# Side-chain swaps in a minibinder for a NarL/FixJ-family response regulator

The target is a DNA-binding response regulator of the NarL/FixJ family from Propionibacteriaceae.

Target sequence: MIRVGICDDDPLVRELLSETLAGEDLDVVARCGSGEEAVAADAEVDVWLVDLRMPGLDGRETARALRERRPEAKVILLTAFGDDRLSESLDSGASAYLNKDATPEQLRHVIRSVMDGFTVVAPGILQRSARPVIDPSDFHGMAMDDVDERIVDLLCAGRSYEEIAADVEMSVSGTKKRAARIMTALGVASRAQLVAKLYGLRA

Starting binder sequence: MSLDEVIEKVLDVLKSFTSYDVEVSYSDGDDGDVWTSDNFKIIAFDDDEYDEYFFIVDFKDGSIFRFNYDYFSDEE

All structures and binding outcomes described here are computed predictions, not measurements.

## 1. R66M

The binder swap R66M is predicted to be tolerated, with no clear gain or loss, and the starting design remains the template. R66 lies in the binder's fifth strand, where it pairs backbone to backbone with target V121. Its side chain rests against target V121, L126, Y199 and L201 and hydrogen-bonds to the backbone of Y199.

Methionine gives up that side-chain bond but keeps the pairing and packing, and also reaches target V195. Elsewhere, binder I64 gains a backbone bond to target L126, while binder F45 loses V195. A long, flexible, nonpolar chain appears able to stand in for arginine on this largely hydrophobic patch.

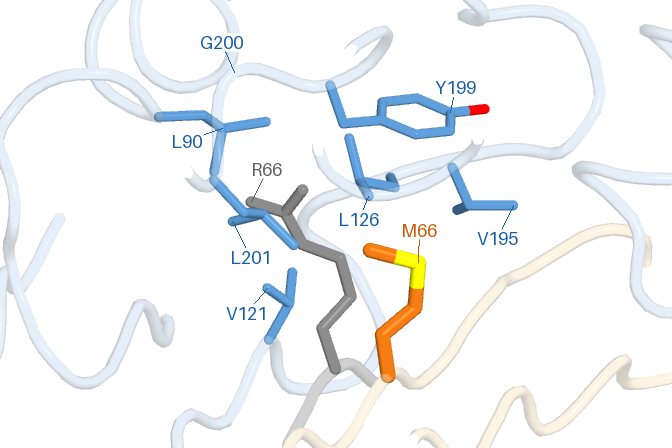
R66M beside target V121, L126, V195, Y199 and L201, with the old side chain in gray, the new one in orange and target residues in blue. In every panel, a dashed line is a polar contact in that particular model; a bond that most other predictions lack is treated as absent in the text.

## 2. G62D

With G62D, predicted affinity is essentially unchanged, so the template stays. Binder G62, in the fifth strand, only grazes target Q127 and R128, and the aspartate just brushes Q127. The new negative charge forms no salt bridge with the nearby arginine, which may be why it adds nothing.

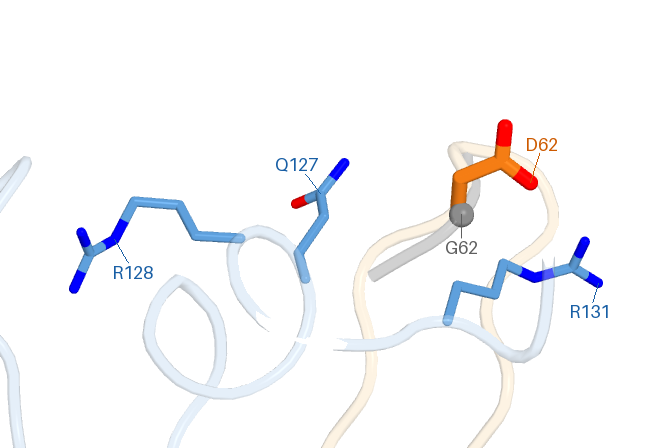
G62D with target Q127, R128 and R131.

## 3. D61Q

D61Q is predicted to impair binding and is dropped. Binder D61 sits in the loop before the fifth strand and has no lasting contact with the target, yet the mutant cannot be placed on the target with confidence. The contacts do not explain this. Aspartate often stabilizes tight turns, so an effect on the binder's own shape is one possibility.

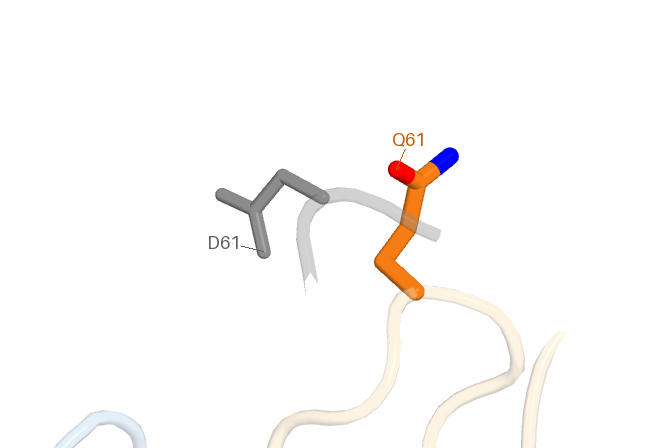
D61Q, with no target residue near enough to be drawn.

## 4. Y50E and F54I

The modelled interface improves with Y50E and F54I together, and this mutant becomes the template. Before the swaps, binder Y50 leans on target R202 from a loop, and F54, in the fourth strand, lies against target A196. Neither new residue holds a consistent contact here.

The gains appear elsewhere: binder D31 settles against target R191, and binder I64 forms a backbone bond with target L126. Removing the aromatic rings may let the sheet sit more comfortably, and glutamate suits the positive charge of R202, but neither swap can be credited separately.

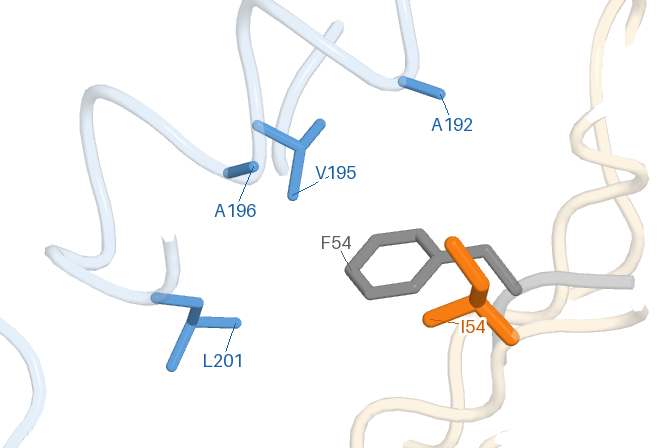
F54I with target A192, V195, A196 and L201.

## 5. F17L

Predicted affinity falls with F17L, and the template keeps its phenylalanine. From the binder's first helix, F17 reaches into a site formed by target L98, Q106, V110, A122 and P123. The leucine mutant has no reliably predicted placement, so its contacts cannot be compared. Leucine is also hydrophobic, which suggests that the site needs the size or flat shape of the ring as well.

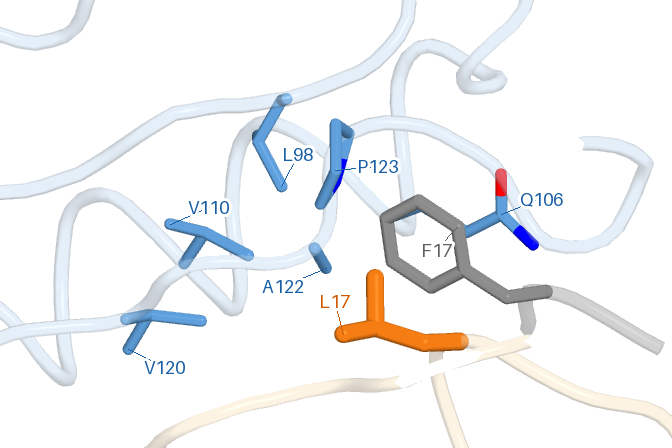
F17L among target L98, Q106, V110, V120, A122 and P123.

## 6. F59Y and R66E

Combining F59Y with R66E is predicted to be damaging, and neither swap is kept. Binder residue 59, in the fourth strand, retains its backbone bond to target R128 but no longer touches P123. Binder E66 still pairs with and lies against target V121, but lacks the hydrogen bond that arginine makes to the backbone of target L201 in this template.

The binder also shifts. Its M1, D31 and I56 leave target F118, R191 and L201, respectively, while its F45 and I54 find target G158 and A192. A short, acidic side chain is plausibly a poor match for the nonpolar surface around position 66, although F59Y may share the blame.

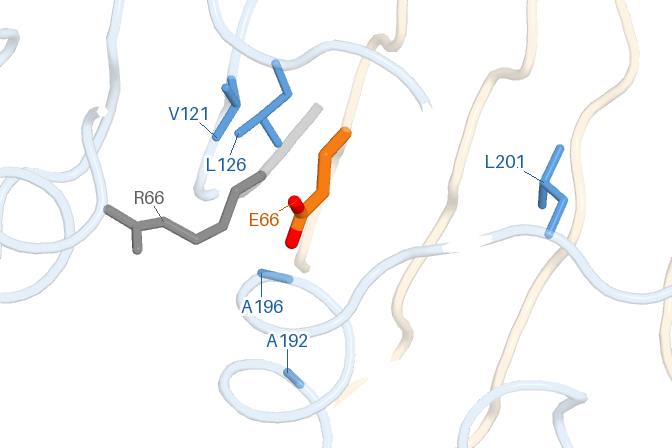
R66E with target V121, L126, A192, A196 and L201.

## 7. N68I

N68I leaves the modelled interface about as it is, and the template is unchanged. Binder N68 extends the pairing of the fifth strand through a backbone bond to target T119. Isoleucine keeps this bond and adds no packing. The neutral result fits a contact made by the main chain, which either residue can supply.

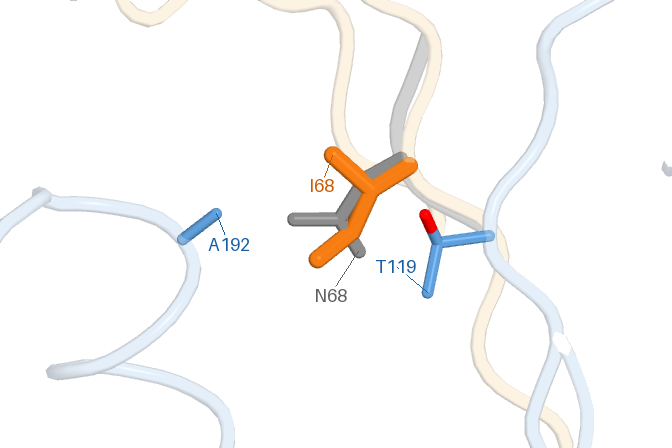
N68I with target T119 and A192, the old binder superimposed on the new pose.

## 8. G32V

G32V is predicted to improve binding, and the mutant takes over as the template. Binder G32, in the second strand, has no persistent target contact, whereas valine nestles against target R191 and A192. The adjoining binder loop engages too: D30 forms a salt bridge with target R191, and D31 hydrogen-bonds to target S190 and the backbone of A192.

Valine supplies nonpolar surface where glycine has none, and its branched side chain favors strand geometry. It probably both fills a gap and steadies the acidic loop against the start of the target helix.

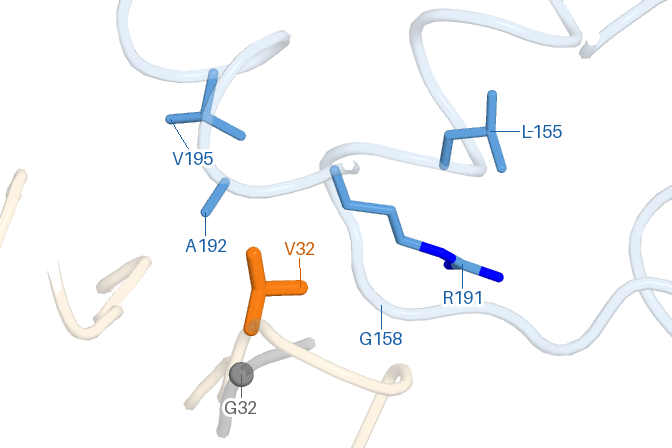
G32V with target L155, G158, R191, A192 and V195.

## 9. R66I

The modelled interface deteriorates with R66I, so the template retains arginine. Binder I66 preserves the backbone pairing and packing with target V121 but loses touch with L201. Farther away, binder D31 loses its hydrogen bonds to the backbone of target R191 and A192.

The tolerated methionine does reach L201. The likely problem is therefore that the shorter isoleucine leaves part of the patch uncovered in this particular template.

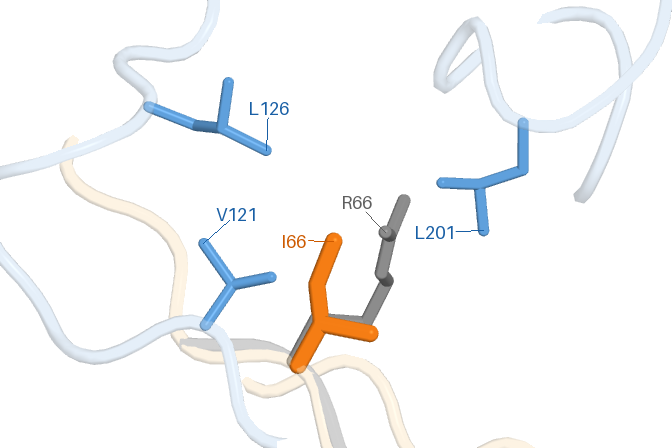
R66I with target V121, L126 and L201.

## 10. K9Q, D46S and F65Y

Predicted affinity falls sharply when K9Q, D46S and F65Y are made together, and all are discarded. In the binder's first helix, K9 forms a salt bridge with target D116 and lies along F118. Neutral glutamine keeps only the F118 contact. Binder D46, in the third strand, hardly reaches target A192, and serine has no stable contact. In the fifth strand, binder F65 covers target V120 through P123, while tyrosine touches only A122 and P123.

The whole binder moves, separating its M1 from target F118, its V13 from target H109 and its D30 from target R191. The lost lysine charge and a hydroxyl added near nonpolar residues are both plausible causes, but this mutant cannot distinguish among the swaps.

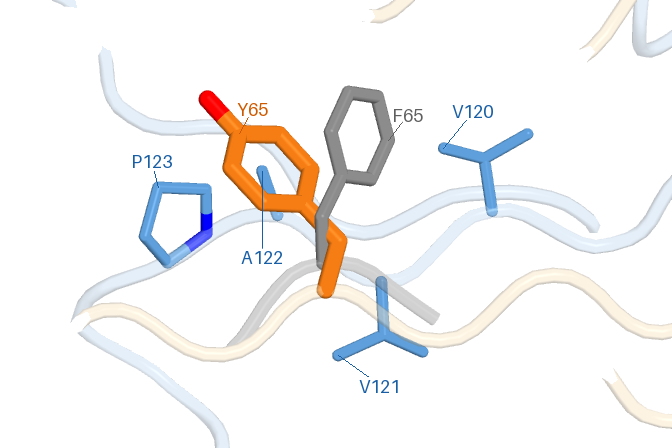
F65Y with target V120, V121, A122 and P123.

## 11. N68I

Made on the template that now carries V32, N68I is again predicted to be tolerated without benefit and is not adopted. Both asparagine and isoleucine at binder position 68 provide just the backbone bond to target T119. The hydrophobic side chain still finds nothing to pack against.

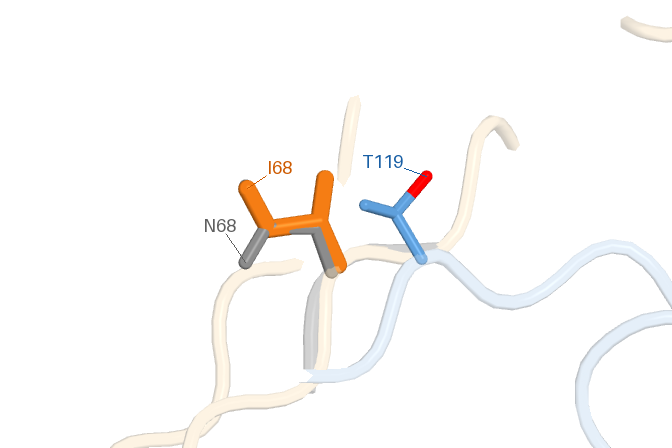
N68I beside target T119.

## 12. G29N, F65M and R66I

The combination of G29N, F65M and R66I is predicted to be advantageous and becomes the new template. Binder G29, in the first strand, makes a backbone hydrogen bond to target R191. Asparagine instead bonds to the backbone of target G158 and rests on S160. Binder D30 follows, trading its R191 salt bridge for packing on target S160 and Y161 and a hydrogen bond to the Y161 backbone. Binder D31 releases its bonds to target S190 and the R191 backbone.

Binder M65 holds target A122 and P123 but gives up V120 and V121. Tyrosine loses the same contacts in mutant 10, so that loss alone is unlikely to explain the sharp decline there. Binder I66 keeps its strand pairing and now touches target Y199 and L201 as well as V121. Since R66I alone is predicted to be damaging, the accompanying swaps seem to change how it fits, though no single swap can claim the gain.

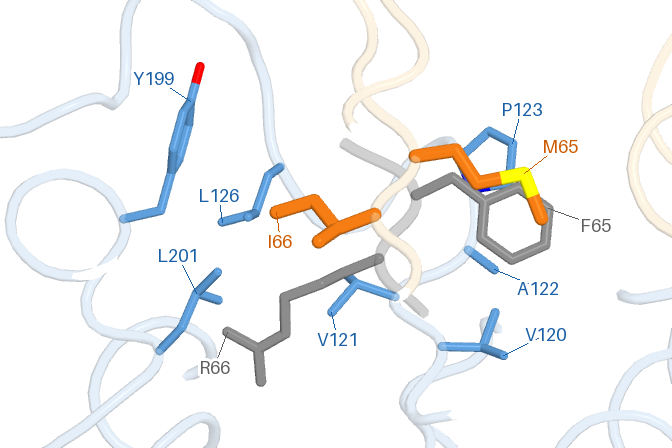
R66I and F65M with target V120, V121, A122, P123, L126, Y199 and L201.

## 13. N68I

On this template, predicted affinity rises with N68I, and the swap is carried forward. The backbone bond from binder position 68 to target T119 persists, and the isoleucine side chain now lies against target T119 and L201. The mutant does lose the backbone pairing between binder G62 and target R128.

This is the swap that makes no difference in mutants 7 and 11. The changes from mutant 12, including nearby I66, may bring position 68 within reach of L201, giving its nonpolar side chain a surface to cover.

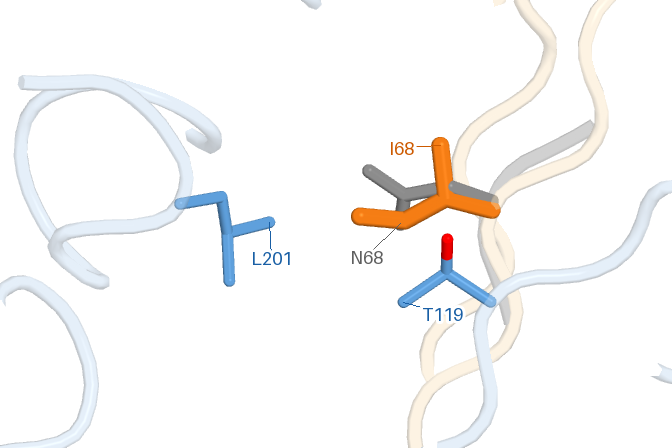
N68I with target T119 and L201.

## 14. F67Y

F67Y is predicted to impair binding, and the template stands. Both rings extend from the binder's fifth strand onto target F118 and V120. The mutant even gains backbone hydrogen bonds, from binder G62, S63 and I64 to target R128, Q127 and L126, respectively.

The contacts therefore offer no explanation for the decline. One possibility is the cost of burying a hydroxyl without a hydrogen-bond partner.

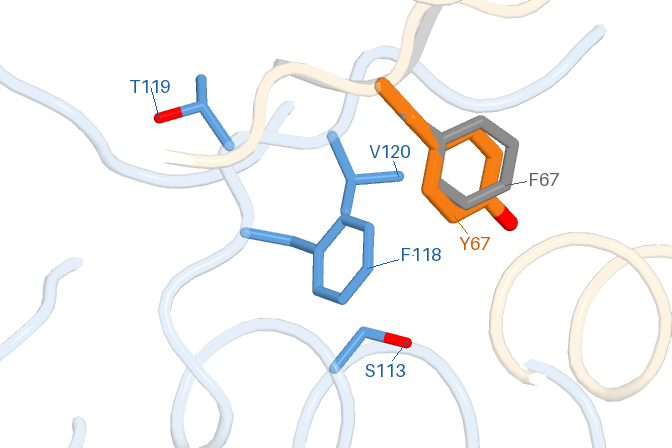
F67Y with target S113, F118, T119 and V120.

## 15. F17S

With F17S, the modelled interface deteriorates, and the swap is rejected. Binder F17 contacts target Q106, V110, A122 and P123, whereas the small, polar serine touches only H109. Neighboring binder S16 also loses its packing on target E105 and Q106 and its backbone bond to Q106.

Binder G62 and I64 gain backbone bonds to target R128 and L126, and I64 packs against L126, but these evidently do not compensate. Together with F17L, the result suggests that the phenyl ring anchors this end of the helix.

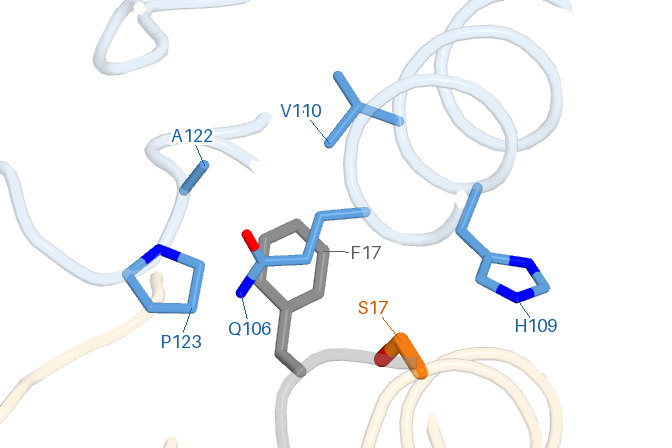
F17S with target Q106, H109, V110, A122 and P123.

## The resulting design

The best design overall is mutant 13, which carries G29N, G32V, Y50E, F54I, F65M, R66I and N68I. Its interface is modelled with confidence, and its predicted binding is far better than that of the starting design.

Final binder sequence: MSLDEVIEKVLDVLKSFTSYDVEVSYSDNDDVDVWTSDNFKIIAFDDDEEDEYIFIVDFKDGSIMIFIYDYFSDEE

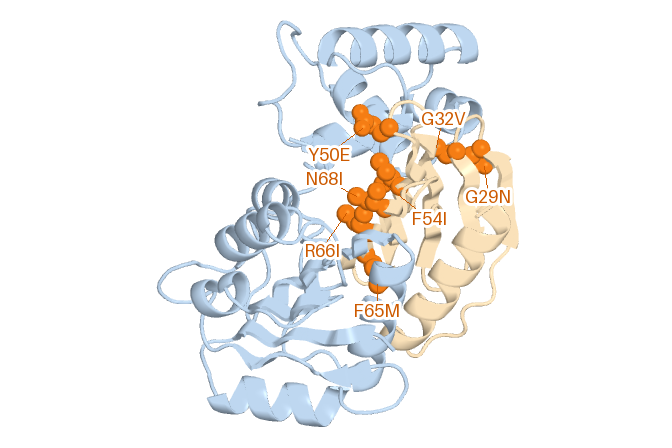
The whole final complex, with the target in pale blue, the binder in pale orange and side chains that differ from the start as orange spheres.

## What the predictions favor for this target

The predictions favor a binder strand that pairs with target T119 and V121 through the backbones of positions 68 and 66. Nonpolar side chains suit both positions when they reach target L201, and isoleucine does so only in the right surroundings. Binder F67 covers target F118 and V120, while methionine at 65 is accepted against target A122 and P123.

On the binder helix, the favored residue at 17 is phenylalanine, set among target Q106, V110, A122 and P123. Binder K9 is worth retaining for its salt bridge with target D116, though its contribution is not isolated. Across the binder sheet, valine is preferred to glycine at 32, and F45, I54 and I56 form a hydrophobic face against the target helix from R191 to Y199. Polar residues line the edges: binder N29 and D30 bond to the backbone of target G158 and Y161, D31 pairs with target R191, D47 and E52 with target R202, and D58 with target R128.

The predictions argue against smaller side chains at binder position 17, tyrosine at 67, glutamine at 61 and, less certainly, glutamate at 66. They also caution against judging a swap by added backbone bonds or by a single template, since R66I and N68I both fare differently once their neighbors change.